# Designing a minibinder against the Burkholderiales single-stranded DNA-binding protein

The target is the single-stranded DNA-binding protein from Burkholderiales.

Target sequence: MIDGLVAGRLYGEAERRTDRAGKAYSLAKVRASTAEGEVLFVNVIAFDDDLCASLHRLRDGDSVALSGSLNPRVWTDKQGNARPALDMVAHRLISMPISDAEQ

Starting minibinder design: MEEEIEEEILEELLEALRLGFGEFVIVIEDDEGGARLYAEAIASREPKPELVEAFRERLERLEEEIRRRGMSREEALEAFAEFLEEFLREIESQ

A model of the two together, with the target as the first chain:
């Protein structure tokens, strides 16, 4: 089993979706940068209604910390280079919206 | 119990972001041999280079100790929480 904790910034805004069975879920991307300046995206899926609500209260650039199950991905770009990505099914989230924190 | 530890870690990571330390990705692999922790942290432009170096050295030692001792997932999370708490105190004292 692979689990993880990620602290980073929301990239874009969360999107609400419905699968073919009519089940609601939300998608979000969380950005983390490496020391070398490379960007790693964590593709977050949330099924829990409270998590979805929390994600939709956030805006682009807001700080967020999540935990969940991870699914490591490797994809090949058009030049043949292997590129990492992480998929997460979130089960916990805390956040600090930057706009509210400045007030 | 394990939930409470995770929540504490998430709060500490978010505080580190507020203090300008950077983003984190922590991966926990749990199998028959025990837990293994892999963590990557990015220092912001503000922390001193020696602080970043010290953090990475201490994190590497923690990762090795977790693996060497065959810690359970809960034990590894608790050890990481303690490590991160101490590190945050050091950041604040700078």
């Amino acid at each position: 089993m692979i689990d993880g904790l990620v602290a980073g910034r929301l990239y874009g805004e969360a999107e609400r979706r419905t699968d073919r069975a009519g089940k609601a879920y939300s998608l979000a991307k969380v950005r983390a940068s490496t020391a070398e300046g490379e960007v790693l995206f964590v593709n977050v899926i949330a099924f829990d209604d409270d998590l979805c609500a929390s994600l939709h209260r956030l805006r682009d650039g807001d700080s967020v910390a999540l935990s969940g199950s991870l699914n490591p991905r490797v994809w090949t770009d058009k030049q043949g280079n292997a590129r990492p990505a992480l998929d997460m099914v979130a089960h916990r989230l805390i956040s600090m919206p930057i706009s509210d924190a400045e007030q | 119990m394990e939930e409470e530890i995770e929540e504490e870690i998430l709060e500490e990571l978010l505080e580190a972001l507020r203090l300008g330390f950077g983003e984190f990705v922590i991966v926990i692999e749990d199998d028959e041999g025990g837990a293994r922790l892999y963590a990557e942290a990015i220092a912001s432009r503000e922390p001193k280079p020696e602080l970043v170096e010290a953090f990475r050295e201490r994190l590497e030692r923690l990762e090795e100790e977790i693996r060497r001792r065959g810690m359970s997932r809960e034990e590894a999370l608790e050890a990481f929480a303690e490590f991160l708490e101490e590190f945050l105190r050091e950041i604040e004292s700078q």

The structures and binding effects described here are all computed, sensible estimates from a prediction model rather than anything measured.

## Strand 2 and helix 3

The first candidate carries I42H, and it is predicted to improve binding over the starting design, which serves as the first baseline. Position 42 sits on the binder's strand 2. There, Ile42 packs against the target's Ser33, Thr34 and Ala35, while His42 packs against Ser33 and Gly37. Elsewhere, the binder's Glu23 loses its packing on the target's Gly8. A likely reason for the gain is that a polar aromatic ring suits this partly polar surface better than a purely greasy side chain. His42 joins the baseline.

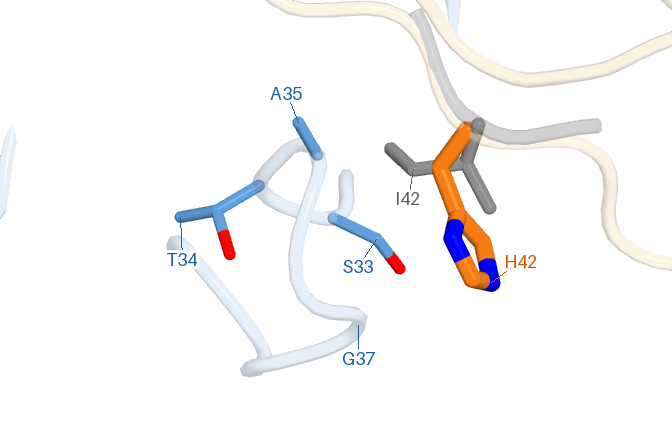
Close-up of I42H, with the old side chain in gray, the new one in orange and target residues Ser33, Thr34, Ala35 and Gly37 in blue. The close-ups each come from a single predicted structure, whose polar contacts are dashed; the description keeps to bonds found in a majority of the models.

The next candidate is R73K, and its predicted binding is about the same as the baseline's. Residue 73 is on the binder's helix 3, where Arg73 forms a salt bridge with the target's Asp3. Lys73 keeps that salt bridge and also packs against Asp3. Both side chains are positively charged, which probably explains why the exchange is tolerated. The baseline keeps Arg73.

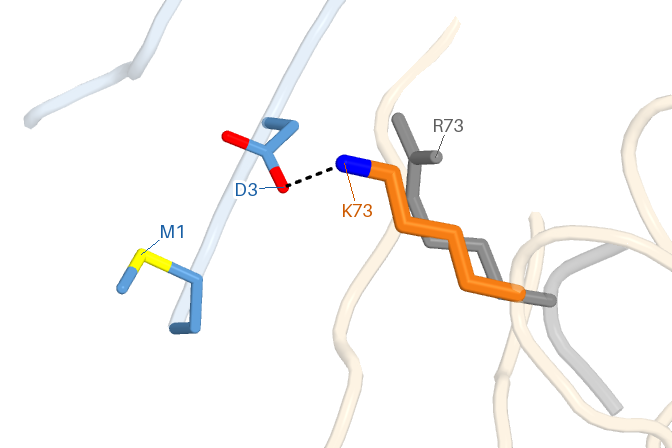
Close-up of R73K near target residues Met1 and Asp3.

Two swaps arrive together in the next candidate, I9W and R73H, and the calculation strongly disfavors the pair. In the baseline, Ile9 on helix 1 packs against the target's Leu5, and Arg73 holds its salt bridge with Asp3. With both changed, the model no longer settles on a trustworthy placement, so the new contacts can't be read. Trp is much bulkier than Ile, and His is a less dependable positive charge than Arg; either could plausibly contribute, but this candidate can't separate them. Neither swap is kept.

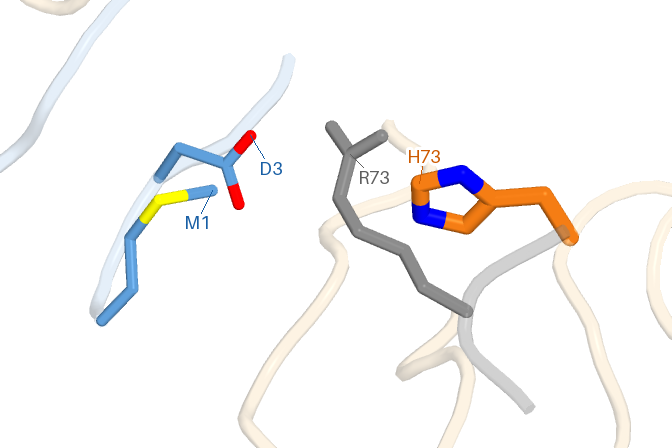
Close-up of R73H, laid onto the earlier design's pose, near target residues Met1 and Asp3.

## The two binder strands

I26E comes next, and it is predicted to be severely damaging. Ile26 lies on the binder's strand 1. Its backbone hydrogen-bonds with the backbone of the target's Leu5, and its side chain packs against the same residue. With Glu26 the model offers no reliable pose. The plain inference is that a charged side chain is a poor partner for greasy Leu5. Ile26 stays in the baseline.

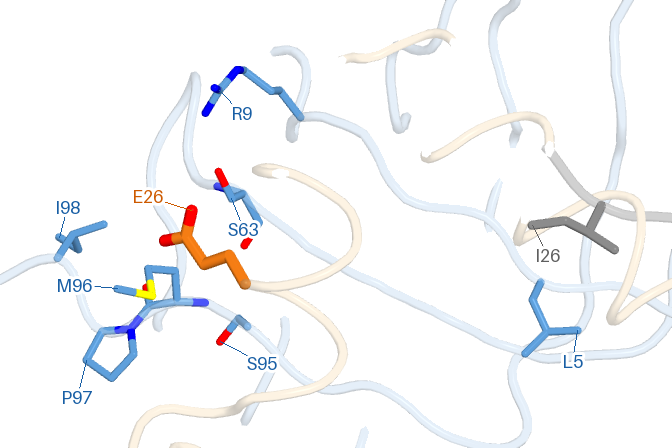
Close-up of I26E, laid onto the earlier design's pose, with target residues including Leu5, Arg9, Ser63 and Met96.

Two residues back on the same strand, the next candidate makes the swap F24E, and the modelled interaction gets far weaker. Phe24 pairs backbone to backbone with the target's Ala7 and also lays its aromatic side chain against it. Once Glu24 takes its place, the predicted arrangement becomes too uncertain to interpret. Losing a large greasy surface and gaining a charge beside small, nonpolar Ala7 is the likely problem. The baseline retains Phe24.

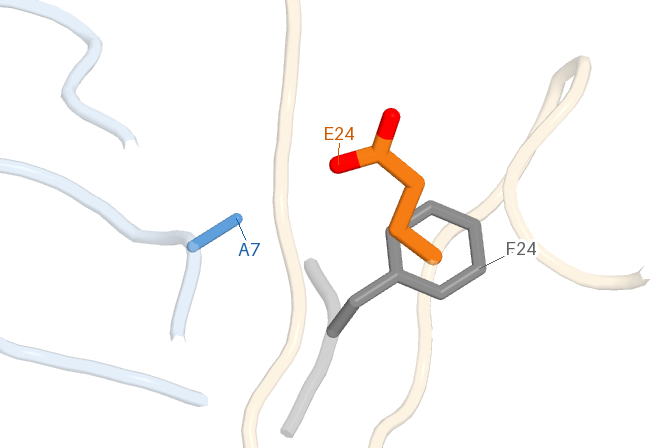
Close-up of F24E near target residue Ala7.

Over on strand 2, the following candidate tests E40A, which leaves predicted binding about where it was. The side chain of Glu40 hydrogen-bonds to the backbone of the target's Ala35. Ala40 can't do that, but it packs against Thr34 and Ala35. The modest new packing may make up for the lost hydrogen bond. Glu40 remains in the baseline.

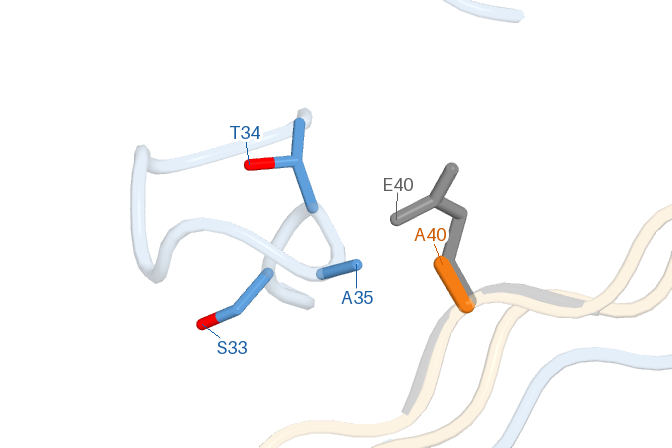
Close-up of E40A near target residues Ser33, Thr34 and Ala35.

Strand 1 is the site again in the next candidate, F24D, and its predicted binding is much weaker. Phe24 has the same role as before, with backbone pairing and side-chain packing at the target's Ala7. Asp24 is shorter than Glu24 but carries the same negative charge, and again the model can't place the complex with confidence. That agrees with the earlier inference that a charge doesn't suit this spot. Phe24 is kept.

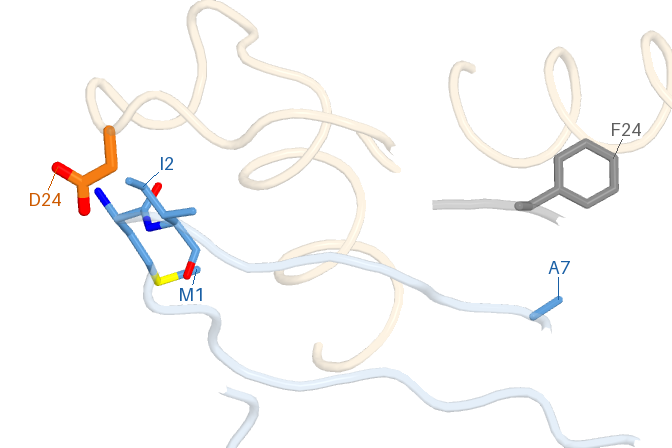
Close-up of F24D, laid onto the earlier design's pose, near target residues Met1, Ile2 and Ala7.

## Helix 1 and the helix 3 arginine

On helix 1, the next candidate carries L10W, and the calculation disfavors it by a wide margin. Leu10 is among the best-connected residues in the baseline, packing against the target's Leu5, Ala65, Leu66, Ser67, Arg92 and Ile94. With Trp10, no dependable pose emerges. Trp is aromatic and greasy but far larger than Leu, so it may simply be too big for a site that Leu10 already fills. The baseline goes on with Leu10.

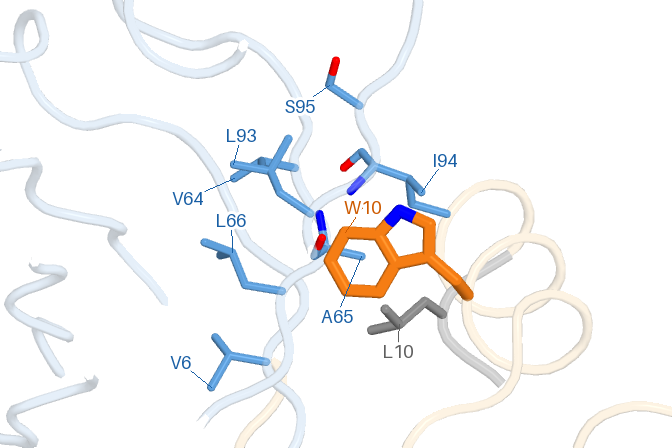
Close-up of L10W, laid onto the earlier design's pose, with target residues including Ala65, Leu66 and Ile94.

Back on helix 3, the candidate with R73G is predicted to impair binding, though not drastically. Gly73 has no side chain to reach the target, so the salt bridge between Arg73 and Asp3 disappears and nothing steady replaces it. The binder's Glu6 also no longer sits close to Asp3, which removes a clash of like charges, but that doesn't rescue the prediction. The missing positive charge is the likely cause. Arg73 stays.

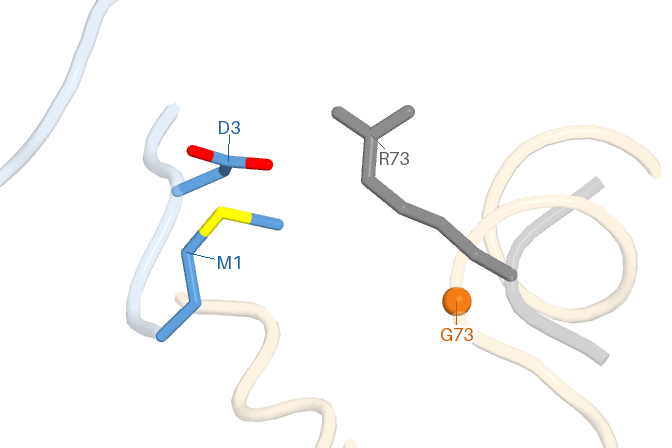
Close-up of R73G near target residues Met1 and Asp3.

The next candidate combines L14H and R18V, both on helix 1, and its predicted binding is far weaker. Leu14 packs against a broad patch of the target made of Ser63, Val64, Ala65, Ile94, Ser95 and Met96, and Arg18 packs against Met96. After the double change the model finds no convincing pose. His is more polar than Leu and may fit this largely greasy patch poorly, but R18V was never tried apart from it, so the blame can't be assigned. Both original residues remain.

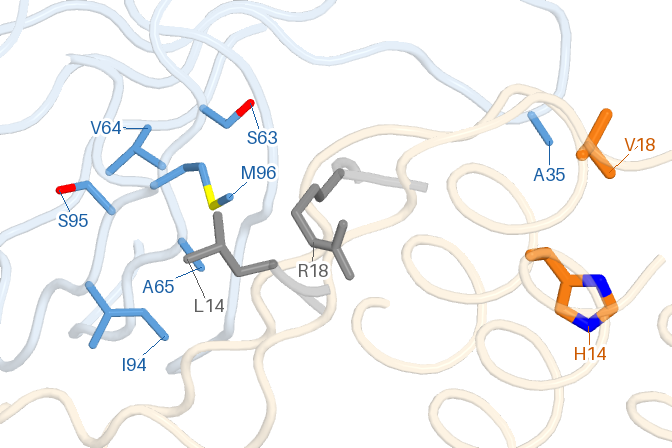
Close-up of L14H and R18V, laid onto the earlier design's pose, with target residues including Ser63, Val64, Ile94 and Met96.

One helix 1 swap, L17M, defines the next candidate, and the modelled interaction gets stronger. Leu17 packs against the target's Gly8 and Ser63. Met17 keeps both contacts and extends them to Ala7 and Arg9. Met is longer and more flexible than Leu, which probably lets it cover more of this surface while staying greasy. The baseline now carries Met17 as well as His42.

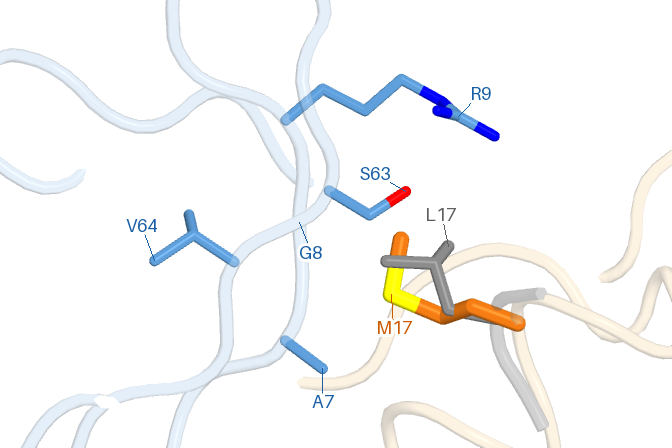
Close-up of L17M near target residues Ala7, Gly8, Arg9, Ser63 and Val64.

## Leu10 and its neighbors on helix 1

L10A and E23I come as a pair in the next candidate, and together they are predicted to be badly damaging. Leu10 has its wide packing surface on helix 1. Glu23, on strand 1, packs against the target's Ala32 and hydrogen-bonds to both the backbone and the side chain of Ser33. The resulting pose is too doubtful to read. Ala10 is too small to fill Leu10's space, and Ile23 can't make side-chain hydrogen bonds, so both are suspects and neither is proven. The baseline is unchanged.

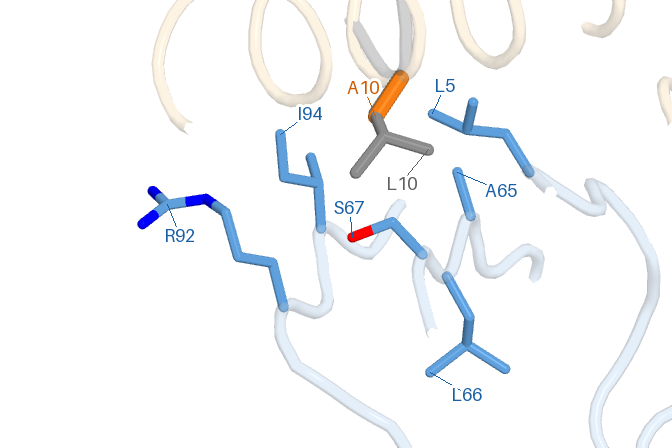
Close-up of L10A near target residues Leu5, Ala65, Leu66, Ser67, Arg92 and Ile94.

The next candidate isolates position 10 with L10V, and its predicted binding is far weaker. This time the contacts can be followed. Val10 still packs against the target's Ala65 and Ile94 but gives up Leu5, Leu66, Ser67 and Arg92. On strand 2, His42 swaps its packing on Gly37 for a hydrogen bond to the backbone of Thr34, and the binder's Arg56 loses its hydrogen bond to the backbone of Ala35. Val is only slightly smaller than Leu, yet the lost packing is the likeliest reason for the drop. Leu10 stays.

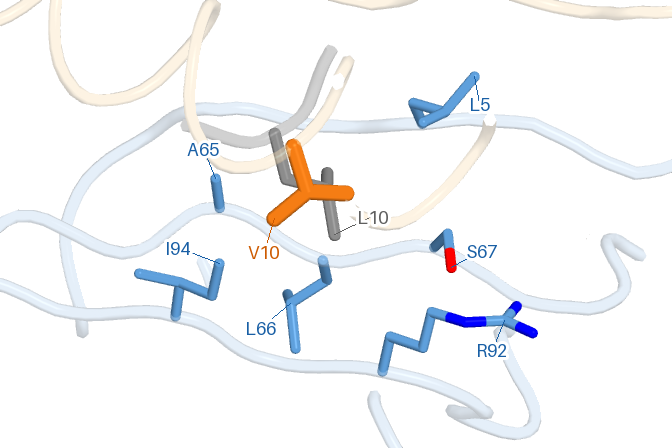
Close-up of L10V near target residues Leu5, Ala65, Leu66, Ser67, Arg92 and Ile94.

Near the start of helix 1, the next candidate makes the swap E6M, and it is predicted to impair binding. Glu6 hydrogen-bonds to the target's Ser67 but also sits near Asp3, which has the same charge. Met6 removes that repulsion and packs against Leu5 and Ser67, at the cost of the hydrogen bond. The extra packing doesn't pay off, perhaps because a greasy side chain is out of place beside polar and charged neighbors. Glu6 is retained.

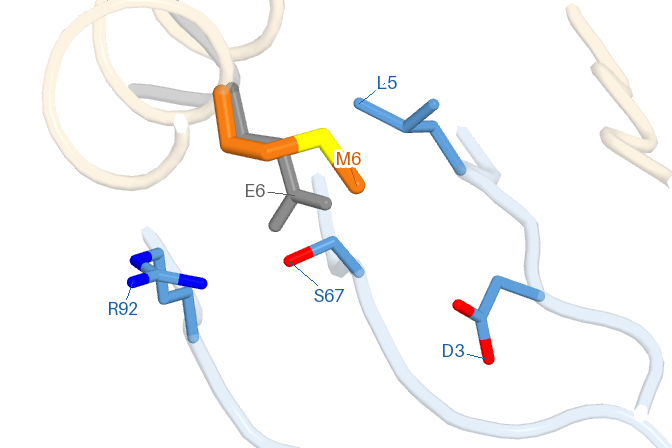
Close-up of E6M near target residues Asp3, Leu5, Ser67 and Arg92.

## Strand 1 and the start of helix 1

Two strand 1 swaps, I26T and E29D, make up the next candidate, and predicted binding is weaker. Thr26 keeps both the backbone pairing with the target's Leu5 and some packing against it, while residue 29 makes only glancing contact with Met1 and Ile2 in either form. His42 gains a hydrogen bond to the backbone of Thr34, without rescuing the result. Thr is smaller and more polar than Ile, a possible reason, but the listed contacts don't really explain the loss, and the two swaps aren't separated. The baseline keeps Ile26 and Glu29.

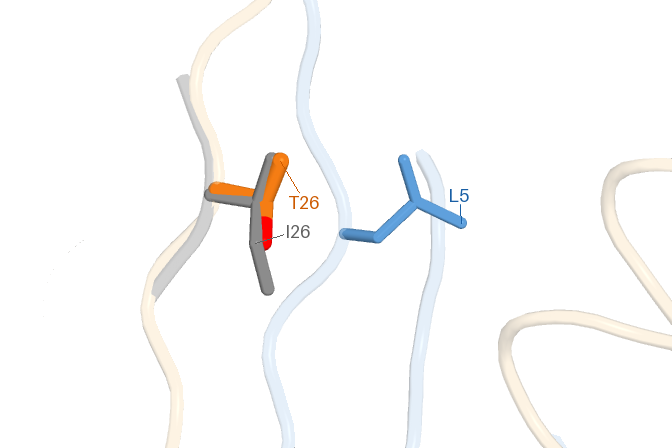
Close-up of I26T near target residue Leu5.

The following candidate joins E7Q on helix 1 with E23T on strand 1, and the calculation favors it over the baseline. Glu7 only grazes the target's Arg92 and Ile94, whereas Gln7 hydrogen-bonds to Arg92 and packs against it. The binder's Glu3 meanwhile loses its salt bridge and packing with Arg92. Thr23 keeps the side-chain hydrogen bond to the backbone of Ser33 and the packing on Ala32, and adds packing on Gly8, though it gives up the bond to Ser33's side chain. Both new residues are polar and uncharged, which may suit these spots, but how much each contributes is unknown. Gln7 and Thr23 enter the baseline.

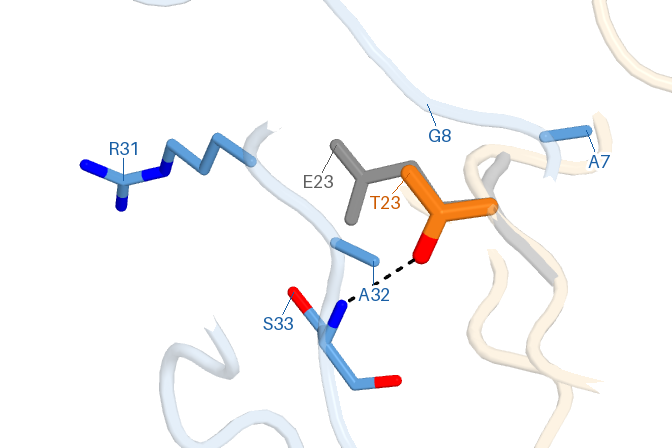
Close-up of E23T near target residues Ala7, Gly8, Arg31, Ala32 and Ser33.

## Polar and supporting positions

A39G and R73K appear together in the next candidate, which is predicted to bind less well. Lys73 again keeps the salt bridge with the target's Asp3, and the binder's Glu3 regains one with Arg92. However, Val25 on strand 1 loses its packing against Val6 and Leu40. Residue 39, on strand 2, has no steady target contact before or after. Since R73K alone made little difference on an earlier baseline, suspicion leans toward A39G, perhaps because Gly makes a strand more flexible, but A39G isn't tested alone. Neither swap is adopted.

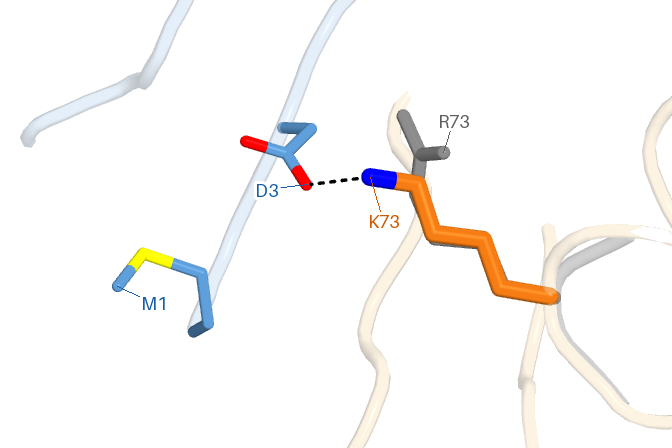
Close-up of R73K near target residues Met1 and Asp3.

The next candidate returns to helix 1 with E6T, and the predicted effect is close to nil. Thr6 loses Glu6's hydrogen bond to the target's Ser67 and touches Leu5, Ser67 and Arg92 only lightly. It also removes the negative charge near Asp3, and the relief may offset the lost bond. Glu6 stays in the baseline.

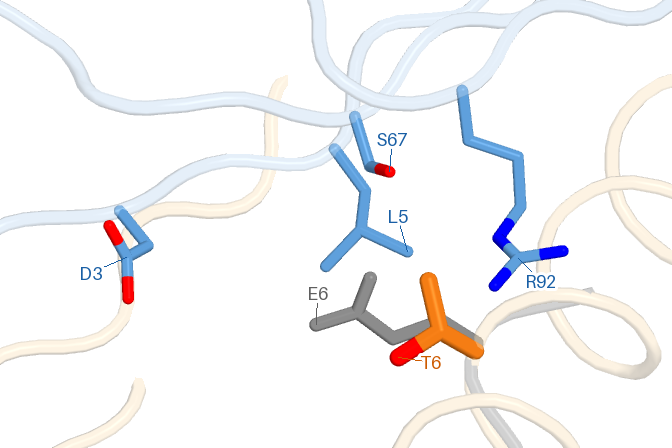
Close-up of E6T near target residues Asp3, Leu5, Ser67 and Arg92.

In the next candidate, E6T is paired with R73K, and predicted binding again holds roughly level. Thr6 makes the same light contacts as before, and Lys73 both packs against Asp3 and keeps its salt bridge. Each swap is also about neutral by itself, and the combination brings no evident bonus or penalty. The likely reason is that the positive charge facing Asp3 is preserved. The baseline stands.

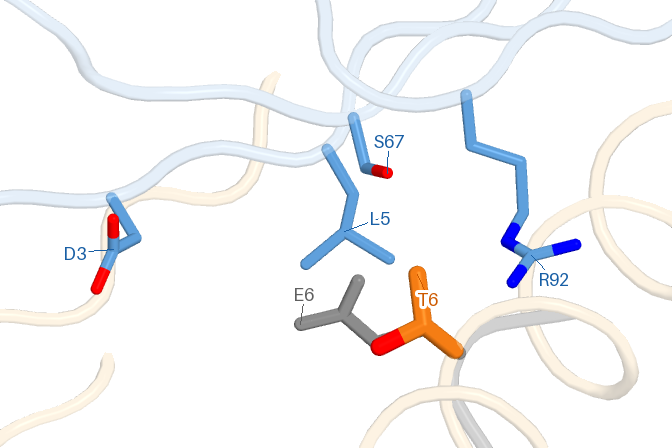
Close-up of E6T near target residues Asp3, Leu5, Ser67 and Arg92.

## The final design

The best design overall is the baseline carrying I42H, L17M, E7Q and E23T. Its predicted binding is much stronger than that of the starting design, and the model is confident in its interface.

Final design: MEEEIEQEILEELLEAMRLGFGTFVIVIEDDEGGARLYAEAHASREPKPELVEAFRERLERLEEEIRRRGMSREEALEAFAEFLEEFLREIESQ

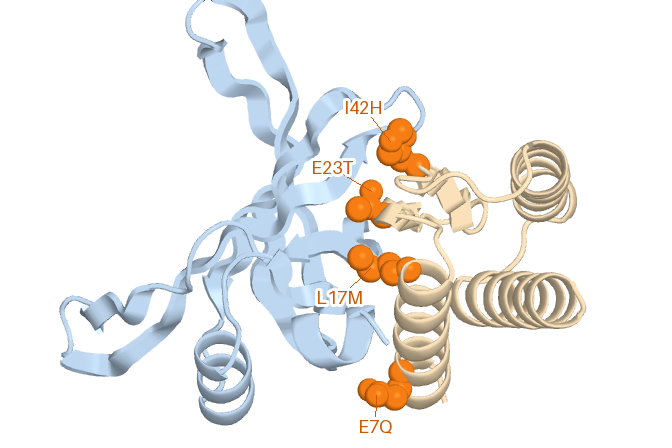
The whole final complex, with the target in pale blue, the binder in pale orange and the side chains that differ from the start shown as orange spheres.

## What this target wants from a binder

The predictions favor a greasy face on helix 1, closely matched in size. Position 10 is the most sensitive one tested: it wants Leu, since both the larger Trp and the smaller Val are strongly disfavored, and Ala fails in a pair. Leu14 covers a similar greasy patch and looks worth keeping, though its only test was coupled to R18V. At position 17, a longer, flexible Met is favored over Leu.

Strand 1 pairs its backbone with the target's strand while Phe24 and Ile26 pack against Ala7 and Leu5. Negative charges are best avoided at both positions. Thr26 also looks unpromising, although it was tried only alongside E29D.

Around this core, the predictions favor polar side chains chosen for their neighbors. Gln7 beside Arg92 and Thr23 beside Ser33 are favored as a pair, and His42 is favored on its own near Ser33 and Gly37. Position 73 wants a positive charge facing Asp3, from either Arg or Lys; Gly is worse, and His remains unresolved. Position 6 accepts Glu or Thr but not the greasy Met, and position 40 accepts Glu or Ala. Leaving Ala39 and Ile9 alone is the cautious choice, because their replacements appeared only in weaker pairs.